# Side-chain substitutions in a minibinder against a Fimbriimonas alkyl hydroperoxide reductase

The target is the alkyl hydroperoxide reductase/thiol-specific antioxidant/Mal allergen protein of Fimbriimonas ginsengisoli.

Target sequence: MTIDGRQIFIRDLRNQGAPFFLYFINDRDNLSSRASTEINRMVRGYGKSKAKWYAISNAPADRARSYVVEFKPPYQVLMDDHLSTIQAFGIQNAPAVVMIDREGKVAKIWKGFSGPMLKDLNRTVARVNGKRVRWYDFSRAPSVTTFGEPFIQSRPGAG

Starting binder sequence: MESESESESEEERRERRANRLLALERKFLAFQDAYVAKHGEDGDSPEMQQAARYFGRQFARIEQQ

Predicted structure:
């Protein structure tokens, strides 16, 4: 993964014994855009948080900058345009969220997008940050798990 | 001429929309904090659920712009 042209590894993201979240996004995917709106609002709602967030995107730098303008994410966006990290976590479709525990191990994975997924994520984020669960209306999200575009199929000019 | 009337780029429009959504988000979080301060943290409250749905609809309206 890269940030500002610099190579970054998962082990470099550890936060001094605190868990952290990896948010896998596909910027060409409408479901992922909808998920980003809900997830980013949730993450911002917990404000000063011990548990850091990082996005992992299949997009090149220019589209990653466009994402930042549109969604104002409260986290760094890391580029995985060769898909090595995305594939290493077994993530095939956007969106997905992975929580890494204090020991650097995968603690939980939320694949796809739904109201139930958001409710469970919200409870988990609140708990790991030691904060009360905030109220959000997730009724506009799908009632059953829904998947966006596959990362493996992301190609230039694919229509 | 037409470029003047279209001087706002698509990126500028998206950023203005994002700022409106952030402003609404701050109002919603402030409402939640005020509610908890007055009624306690475990307000299993139809009022809070109704507020969450109201703000959710307002988010949707701005997002469609």
């Amino acid at each position: 993964m890269t940030i500002d042209g610099r190579q970054i590894f998962i082990r470099d993201l550890r936060n001094q014994g605190a868990p952290f979240f990896l948010y896998f996004i596909n910027d060409r995917d409408n479901l992922s855009s909808r998920a980003s709106t809900e997830i980013n609002r949730m993450v911002r709602g917990y404000g000063k948080s011990k548990a850091k967030w990082y996005a992992i995107s299949n997009a090149p730098a220019d589209r990653a900058r466009s994402y930042v303008v549109e969604f104002k994410p409260p986290y760094q966006v890391l580029m995985d345009d060769h898909l090595s990290t995305i594939q290493a976590f077994g993530i095939q479709n956007a969106p997905a969220v992975v929580m890494i525990d204090r020991e650097g191990k995968v603690a939980k994975i939320w694949k796809g997008f739904s109201g139930p997924m958001l409710k469970d994520l919200n409870r988990t984020v609140a708990r790991v940050n030691g904060k009360r669960v905030r109220w959000y209306d997730f009724s506009r999200a799908p009632s059953v798990t829904t998947f966006g575009e596959p990362f493996i199929q992301s190609r230039p000019g694919a229509g | 001429m037409e470029s003047e009337s279209e001087s706002e780029s698509e990126e500028e429009r998206r950023e203005r929309r994002a700022n409106r959504l952030l402003a609404l988000e701050r109002k919603f979080l402030a409402f939640q904090d005020a509610y908890v301060a007055k009624h306690g943290e475990d307000g299993d409250s139809p009022e809070m659920q109704q507020a969450a749905r109201y703000f959710g609809r307002q988010f949707a309206r701005i997002e469609q712009q």

All structures and outcomes here are computed predictions, and no binding has been measured.

## 1. Binder position 21

The substitution L21->E, in the binder's first helix, is strongly disfavored by the calculation. The leucine only grazes target R41, and with glutamate the complex cannot be modelled reliably. So faint a contact does not explain the loss, although leucine may help stabilize the binder's own fold.

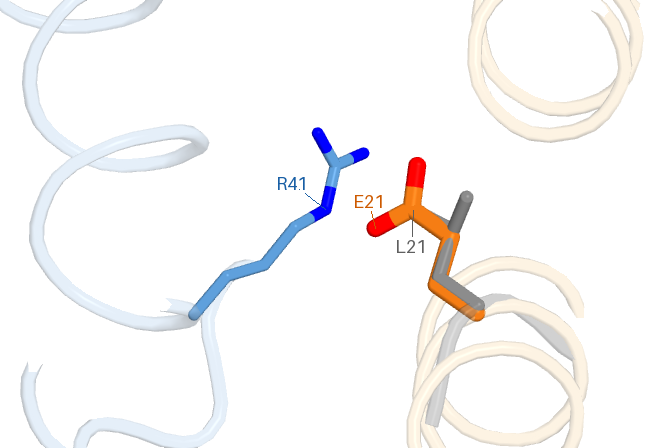
L21->E beside target R41, with the old side chain in gray, the new one in orange and target residues in blue. The close-ups each come from a single predicted structure, whose polar contacts are dashed; the discussion ignores those that don't recur across predictions.

## 2. Binder positions 25, 32 and 56

With E25->T, Q32->D and G56->Y together, the modelled interface deteriorates sharply, leaving no dependable binding geometry. In the starting design, binder E25 forms a salt bridge with target R44, while Q32 hydrogen-bonds to target R134 and the backbone of W135. The backbone of binder G56 bonds to target R140. Shorter side chains at 25 and 32 may fall short of their partners, but the three effects cannot be separated.

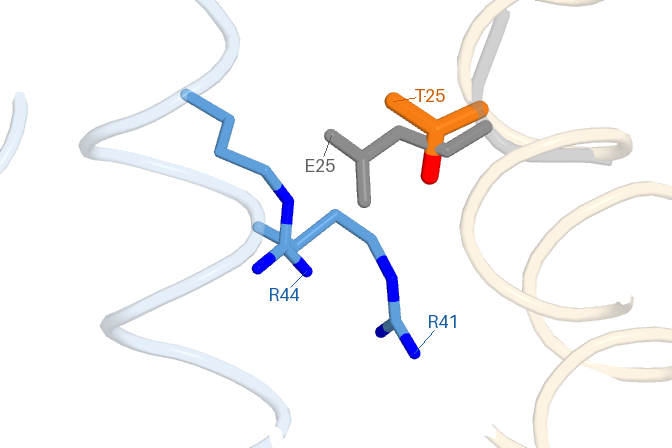
E25->T near target R41 and R44, with the variant superimposed on the earlier design's pose.

## 3. Binder position 18

A18->G makes no appreciable difference in silico. The alanine rests against target K72, whereas glycine just brushes E70 and K72. The methyl group apparently contributes little, and the starting design remains the running best.

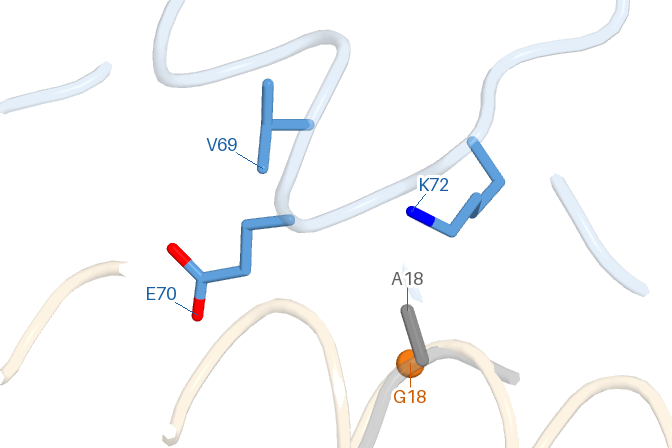
A18->G with target V69, E70 and K72.

## 4. Binder position 28

F28->I is predicted to weaken binding. The phenylalanine lies against target W135 and Y136, but isoleucine loses both and barely reaches R41. Binder A52 gains contact with W135, while binder Q32 stops leaning on that residue and binder A18 and G56 also lose contacts. A short, branched side chain seems a poor replacement for a ring at this aromatic patch.

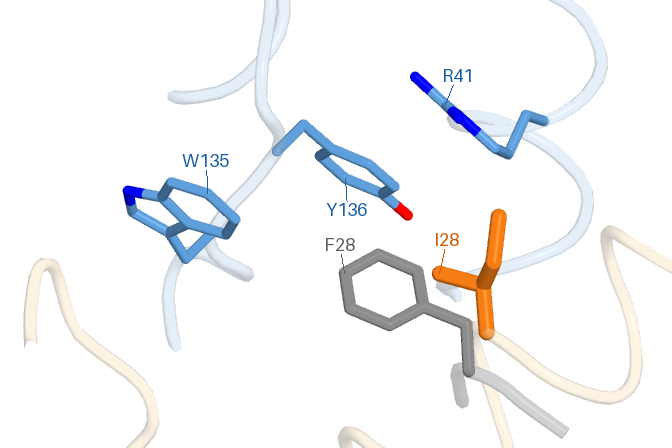
F28->I with target R41, W135 and Y136.

## 5. Binder positions 14, 22 and 29

Combining R14->K, L22->I and L29->V in the first helix improves the modelled interface. Lysine keeps the arginine's contact with target E70 and adds a salt bridge. Isoleucine, like leucine, sits against target R44 and K72, while the smaller valine largely withdraws from target G45 and R134.

Nearby, binder N19 gains a hydrogen bond to target K72, and binder E25 now forms salt bridges with both target R41 and R44. Better polar pairing may account for the gain, though no single substitution can be credited. All three are carried forward.

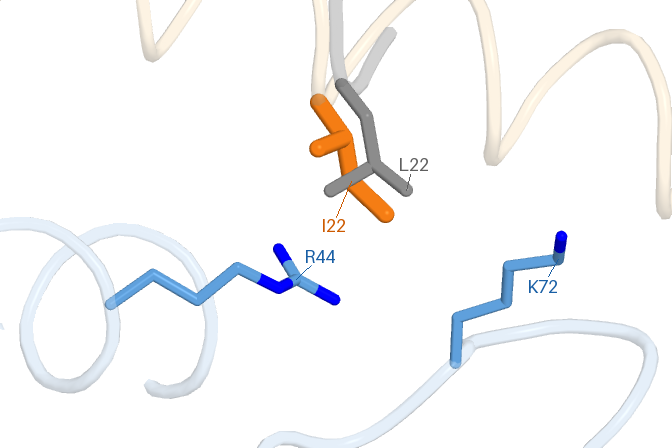
L22->I with target R44 and K72.

## 6. Binder position 25

The E25->N variant underperforms the running best in silico. Asparagine still touches target R41 and hydrogen-bonds to its backbone, but the salt bridges to R41 and R44 disappear. With only one residue changed, this step suggests that the arginine pair needs glutamate's negative charge, its reach, or both.

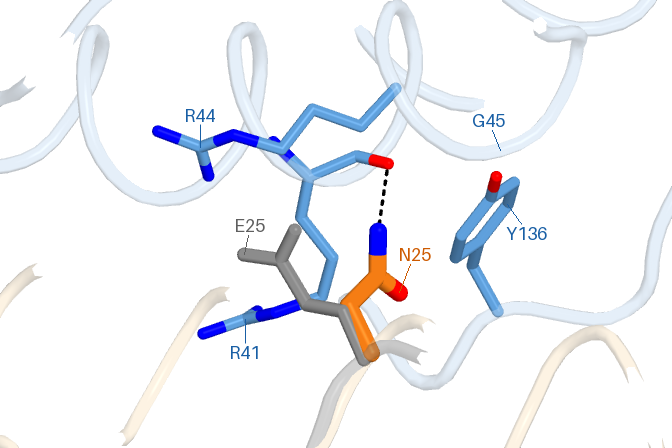
E25->N with target R41, R44, G45 and Y136.

## 7. Binder positions 11, 42 and 43

The calculation heavily disfavors the combination of E11->Q, D42->Y and G43->L, and finds no trustworthy placement for the binder. Binder E11 originally touches target V69, while D42 and G43, in the loop between the helices, only skim target W135. These modest contacts do not explain the result. Replacing aspartate and glycine with bulky residues might distort the turn.

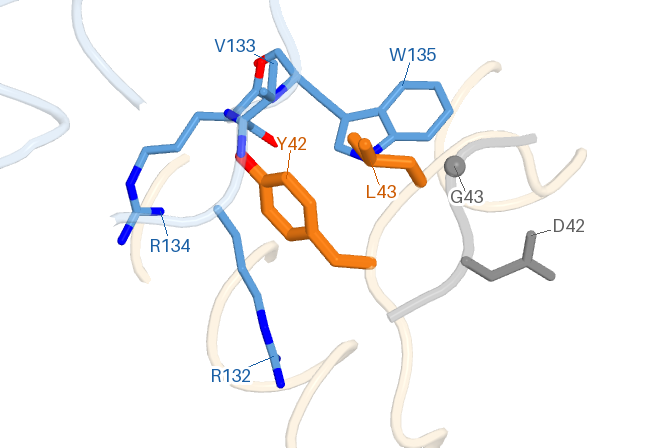
D42->Y and G43->L near target R132, V133, R134 and W135, with the variant overlaid on the earlier design's pose.

## 8. Binder positions 21, 25 and 28

Together, L21->F, E25->Y and F28->Y are predicted to weaken binding greatly, and the binder's position becomes uncertain. In the running best, binder L21 lies at the edge of target T37 and R41, and F28 meets target W135. Tyrosine at 25 removes the charge facing target R41 and R44, already implicated in step 6. Added bulk along this helix face may compound the loss.

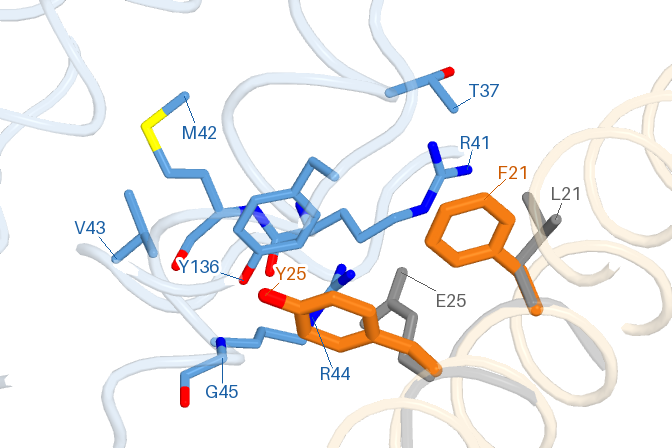
E25->Y and L21->F near target T37, R41, R44, G45 and Y136, with the variant placed on the earlier design's pose.

## 9. Binder positions 21, 32 and 59

A variant carrying L21->D, Q32->N and F59->Y underperforms by a wide margin in silico and yields no credible complex. Asparagine may be too short to keep binder Q32's hydrogen bond to the target W135 backbone. Tyrosine adds a hydroxyl where binder F59 lies against target R41, and position 21 again receives an acid, as in step 1. Any of these could be responsible.

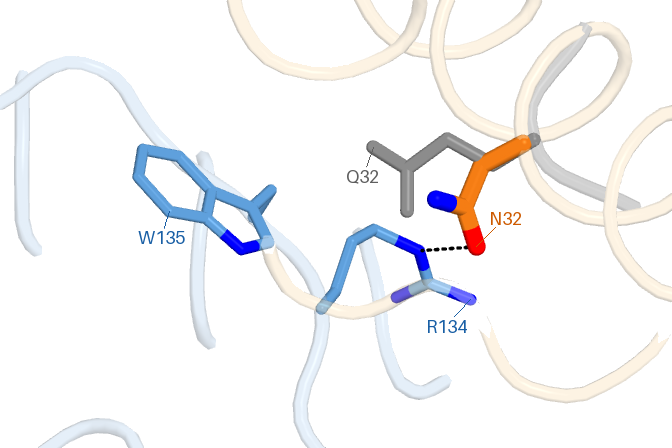
Q32->N with target R134 and W135.

## 10. Binder position 11

E11->I leaves the modelled interface about as good as before. Glutamate leans on target V69, whereas isoleucine makes only glancing contact. Offering this exposed valine a hydrophobic partner brings no evident benefit, and E11 stays.

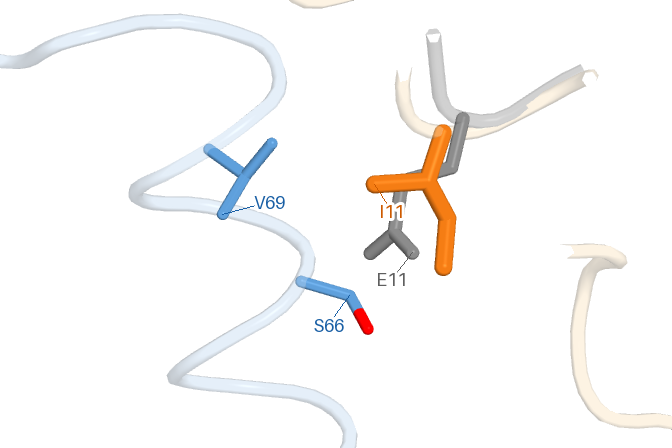
E11->I with target S66 and V69.

## 11. Binder position 15

The calculation is essentially indifferent to E15->N. Glutamate touches target V69 and K72 and forms a salt bridge with the lysine, while asparagine makes only a hydrogen bond to K72. A neutral partner seems sufficient here, unlike at binder position 25. The running best keeps E15.

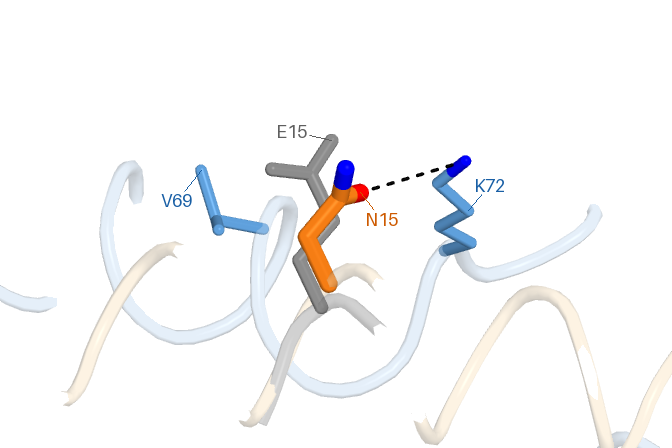
E15->N with target V69 and K72.

## 12. Binder position 56

On its own, G56->Y in the second helix is predicted to strengthen binding. The glycine by now scarcely meets target R140. Tyrosine reaches across target W135, Y136 and D137 and hydrogen-bonds to the D137 backbone, and binder R53 gains a salt bridge with D137.

Covering this loop with a ring that also offers a polar group apparently outweighs the contacts lost at binder Q32, A60 and E63. Y56 joins the running best. Its success suggests that the trouble in step 2 involved the substitutions at 25 or 32.

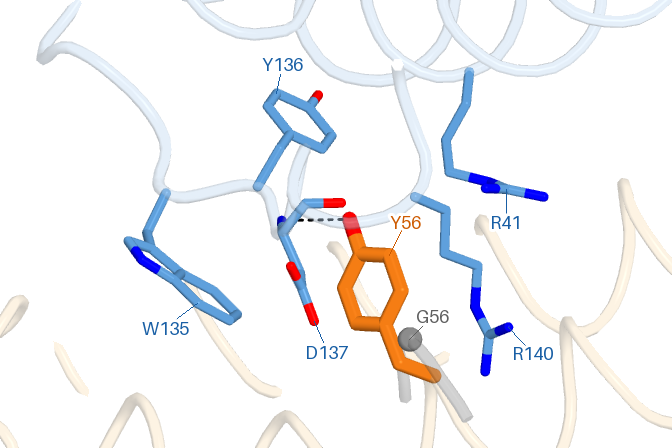
G56->Y with target R41, W135, Y136, D137 and R140.

## 13. Binder positions 25, 32 and 33

After E25->R, Q32->H and D33->M, the modelled interface deteriorates severely, with no well-defined docking arrangement. Arginine at 25 would bring positive charge toward target R41 and R44, and methionine cannot preserve binder D33's salt bridge with target R134. Histidine may also miss the bond to the target W135 backbone. Losing acids opposite a basic surface is a plausible cause, though the individual shares are unknown.

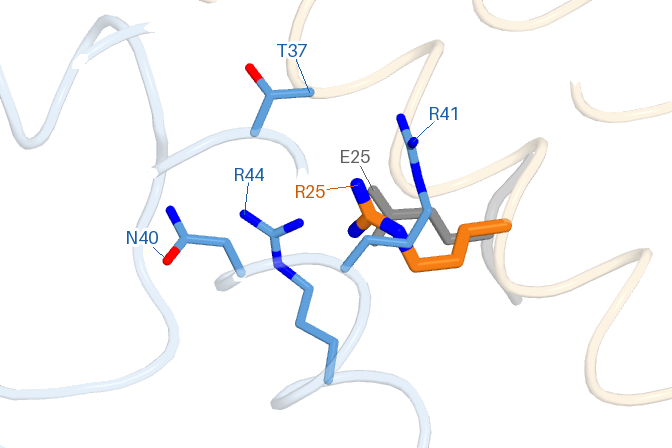
E25->R near target T37, N40, R41 and R44, with the variant superimposed on the earlier design's pose.

## 14. Binder position 18

A18->R is predicted to weaken binding substantially. Where alanine touches only target K72, arginine contacts F71 as well and hydrogen-bonds to the E70 backbone. However, binder R17 loses its salt bridge with target E70, R53 loses its bridge with target D137, and E15 no longer rests on target K72.

Since glycine is tolerated here, the likely problem is bulk or positive charge beside K72. New contacts at the substituted residue can come at the expense of the wider interface.

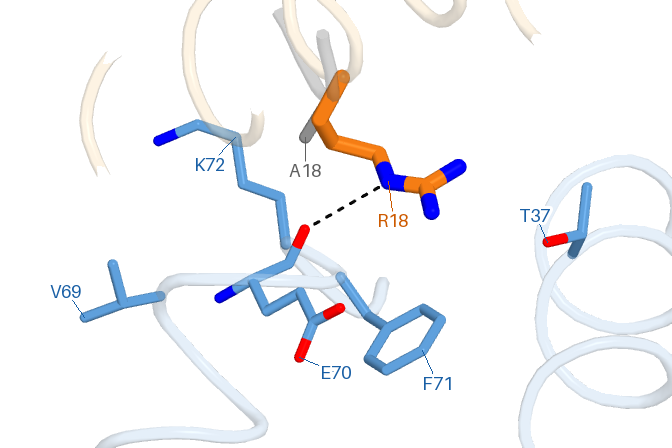
A18->R with target T37, V69, E70, F71 and K72.

## 15. Binder position 52

The calculation favors A52->M in the second helix. Alanine reaches only target W135, while the long, flexible methionine extends along W135, Y136 and D137. Binder Q32 and Y35 also settle against W135, and Q32 gains a hydrogen bond to target R132.

Binder Q49 and Y56 give up contact with W135, and the R53 salt bridge to target D137 is lost. Fuller nonpolar coverage of the loop appears to be worth more, and M52 is carried forward.

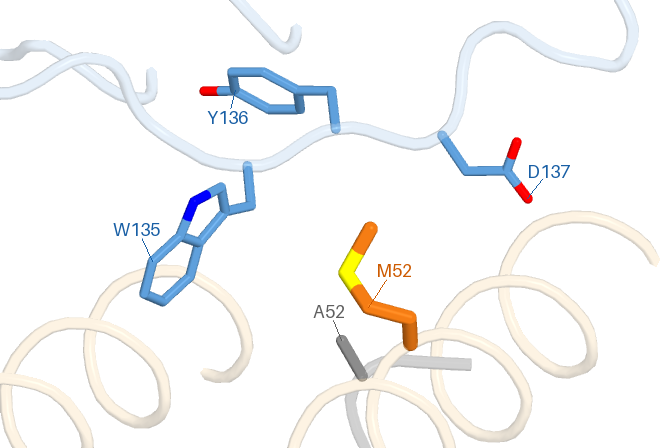
A52->M with target W135, Y136 and D137.

## 16. Binder position 41

The loop substitution E41->M performs on a par with the running best in silico. Both side chains lie against target R132, and the glutamate forms no salt bridge in the running best, which may explain why its charge is dispensable. E41 is retained.

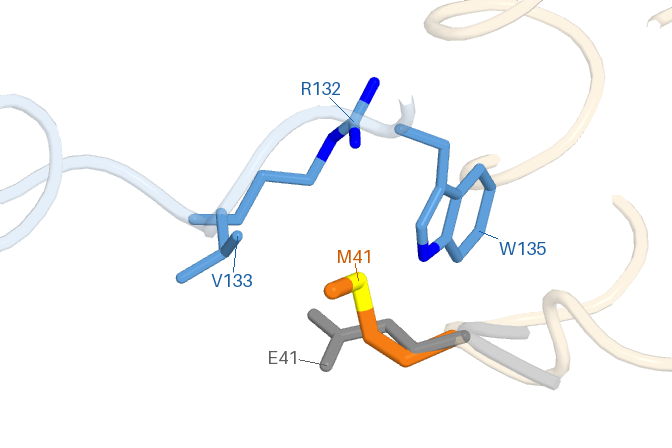
E41->M with target R132, V133 and W135.

## 17. Binder positions 29, 43 and 56

With V29->L, G43->E and Y56->G, the design underperforms in silico. Leucine touches target G45 just as valine does, and glutamate at 43 makes fuller contact with target W135. Glycine at 56, however, forfeits the contacts with target Y136 and D137, including the backbone hydrogen bond. Step 12 makes removal of the tyrosine the likeliest cause, although the other substitutions may contribute.

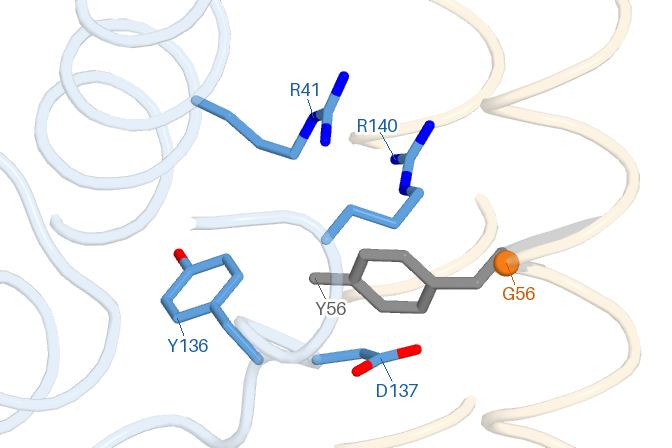
Y56->G with target R41, Y136, D137 and R140.

## 18. Binder positions 25, 52 and 56

E25->S, M52->K and Y56->F are together strongly disfavored by the calculation, which produces no reliable bound structure. Serine cannot form salt bridges with target R41 and R44. Lysine introduces charge where methionine covers target W135 and Y136, and phenylalanine lacks the hydroxyl that presumably bonds to the target D137 backbone. Each is a plausible liability, but this step does not distinguish them.

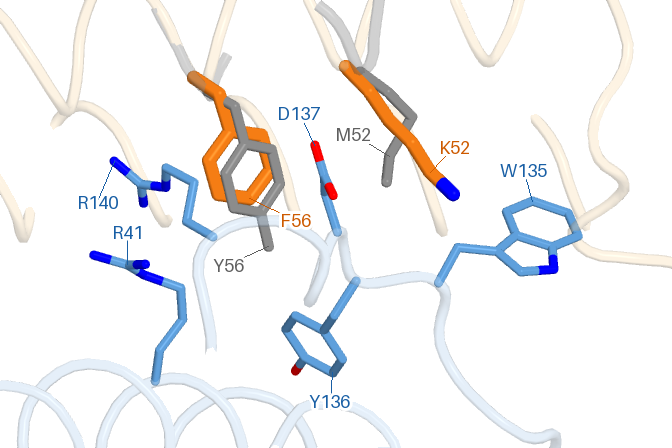
Y56->F and M52->K near target R41, W135, Y136, D137 and R140, with the variant overlaid on the earlier design's pose.

## The resulting design

The best design overall comes from step 15 and carries R14->K, L22->I, L29->V, A52->M and G56->Y. It far outperforms the starting binder in silico, and its interface is predicted with confidence.

Final binder sequence: MESESESESEEERKERRANRLIALERKFVAFQDAYVAKHGEDGDSPEMQQAMRYFYRQFARIEQQ

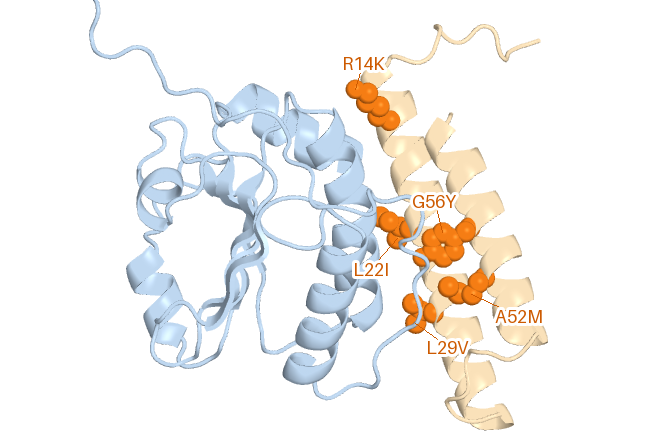
The whole final complex, with the target in pale blue, the binder in pale orange and side chains that differ from the start as orange spheres.

## What this target wants from a binder

The predictions favor acids opposite the target's arginines, most clearly binder E25 facing target R41 and R44. Binder D33 pairs with target R134, and E63 with target R41 and R140, though neither is tested alone.

At the target loop from W135 to D137, the predictions favor large, mostly nonpolar side chains: binder F28, M52 and Y56. Binder Y56 and Q32 also hydrogen-bond to this loop's backbone. Near target E70 and K72, the favored design has a small residue at binder position 18, flanked by K14 and R17 as partners for E70 and N19 and I22 against K72.

Binder positions 11, 15 and 41 tolerate the replacements tried. The calculations argue against removing the acid at 25, placing arginine at 18, putting an acid at 21, or losing the rings at 28 and 56. Replacing Q32 or adding bulk at 42 and 43 also looks risky, although that evidence comes only from combined substitutions.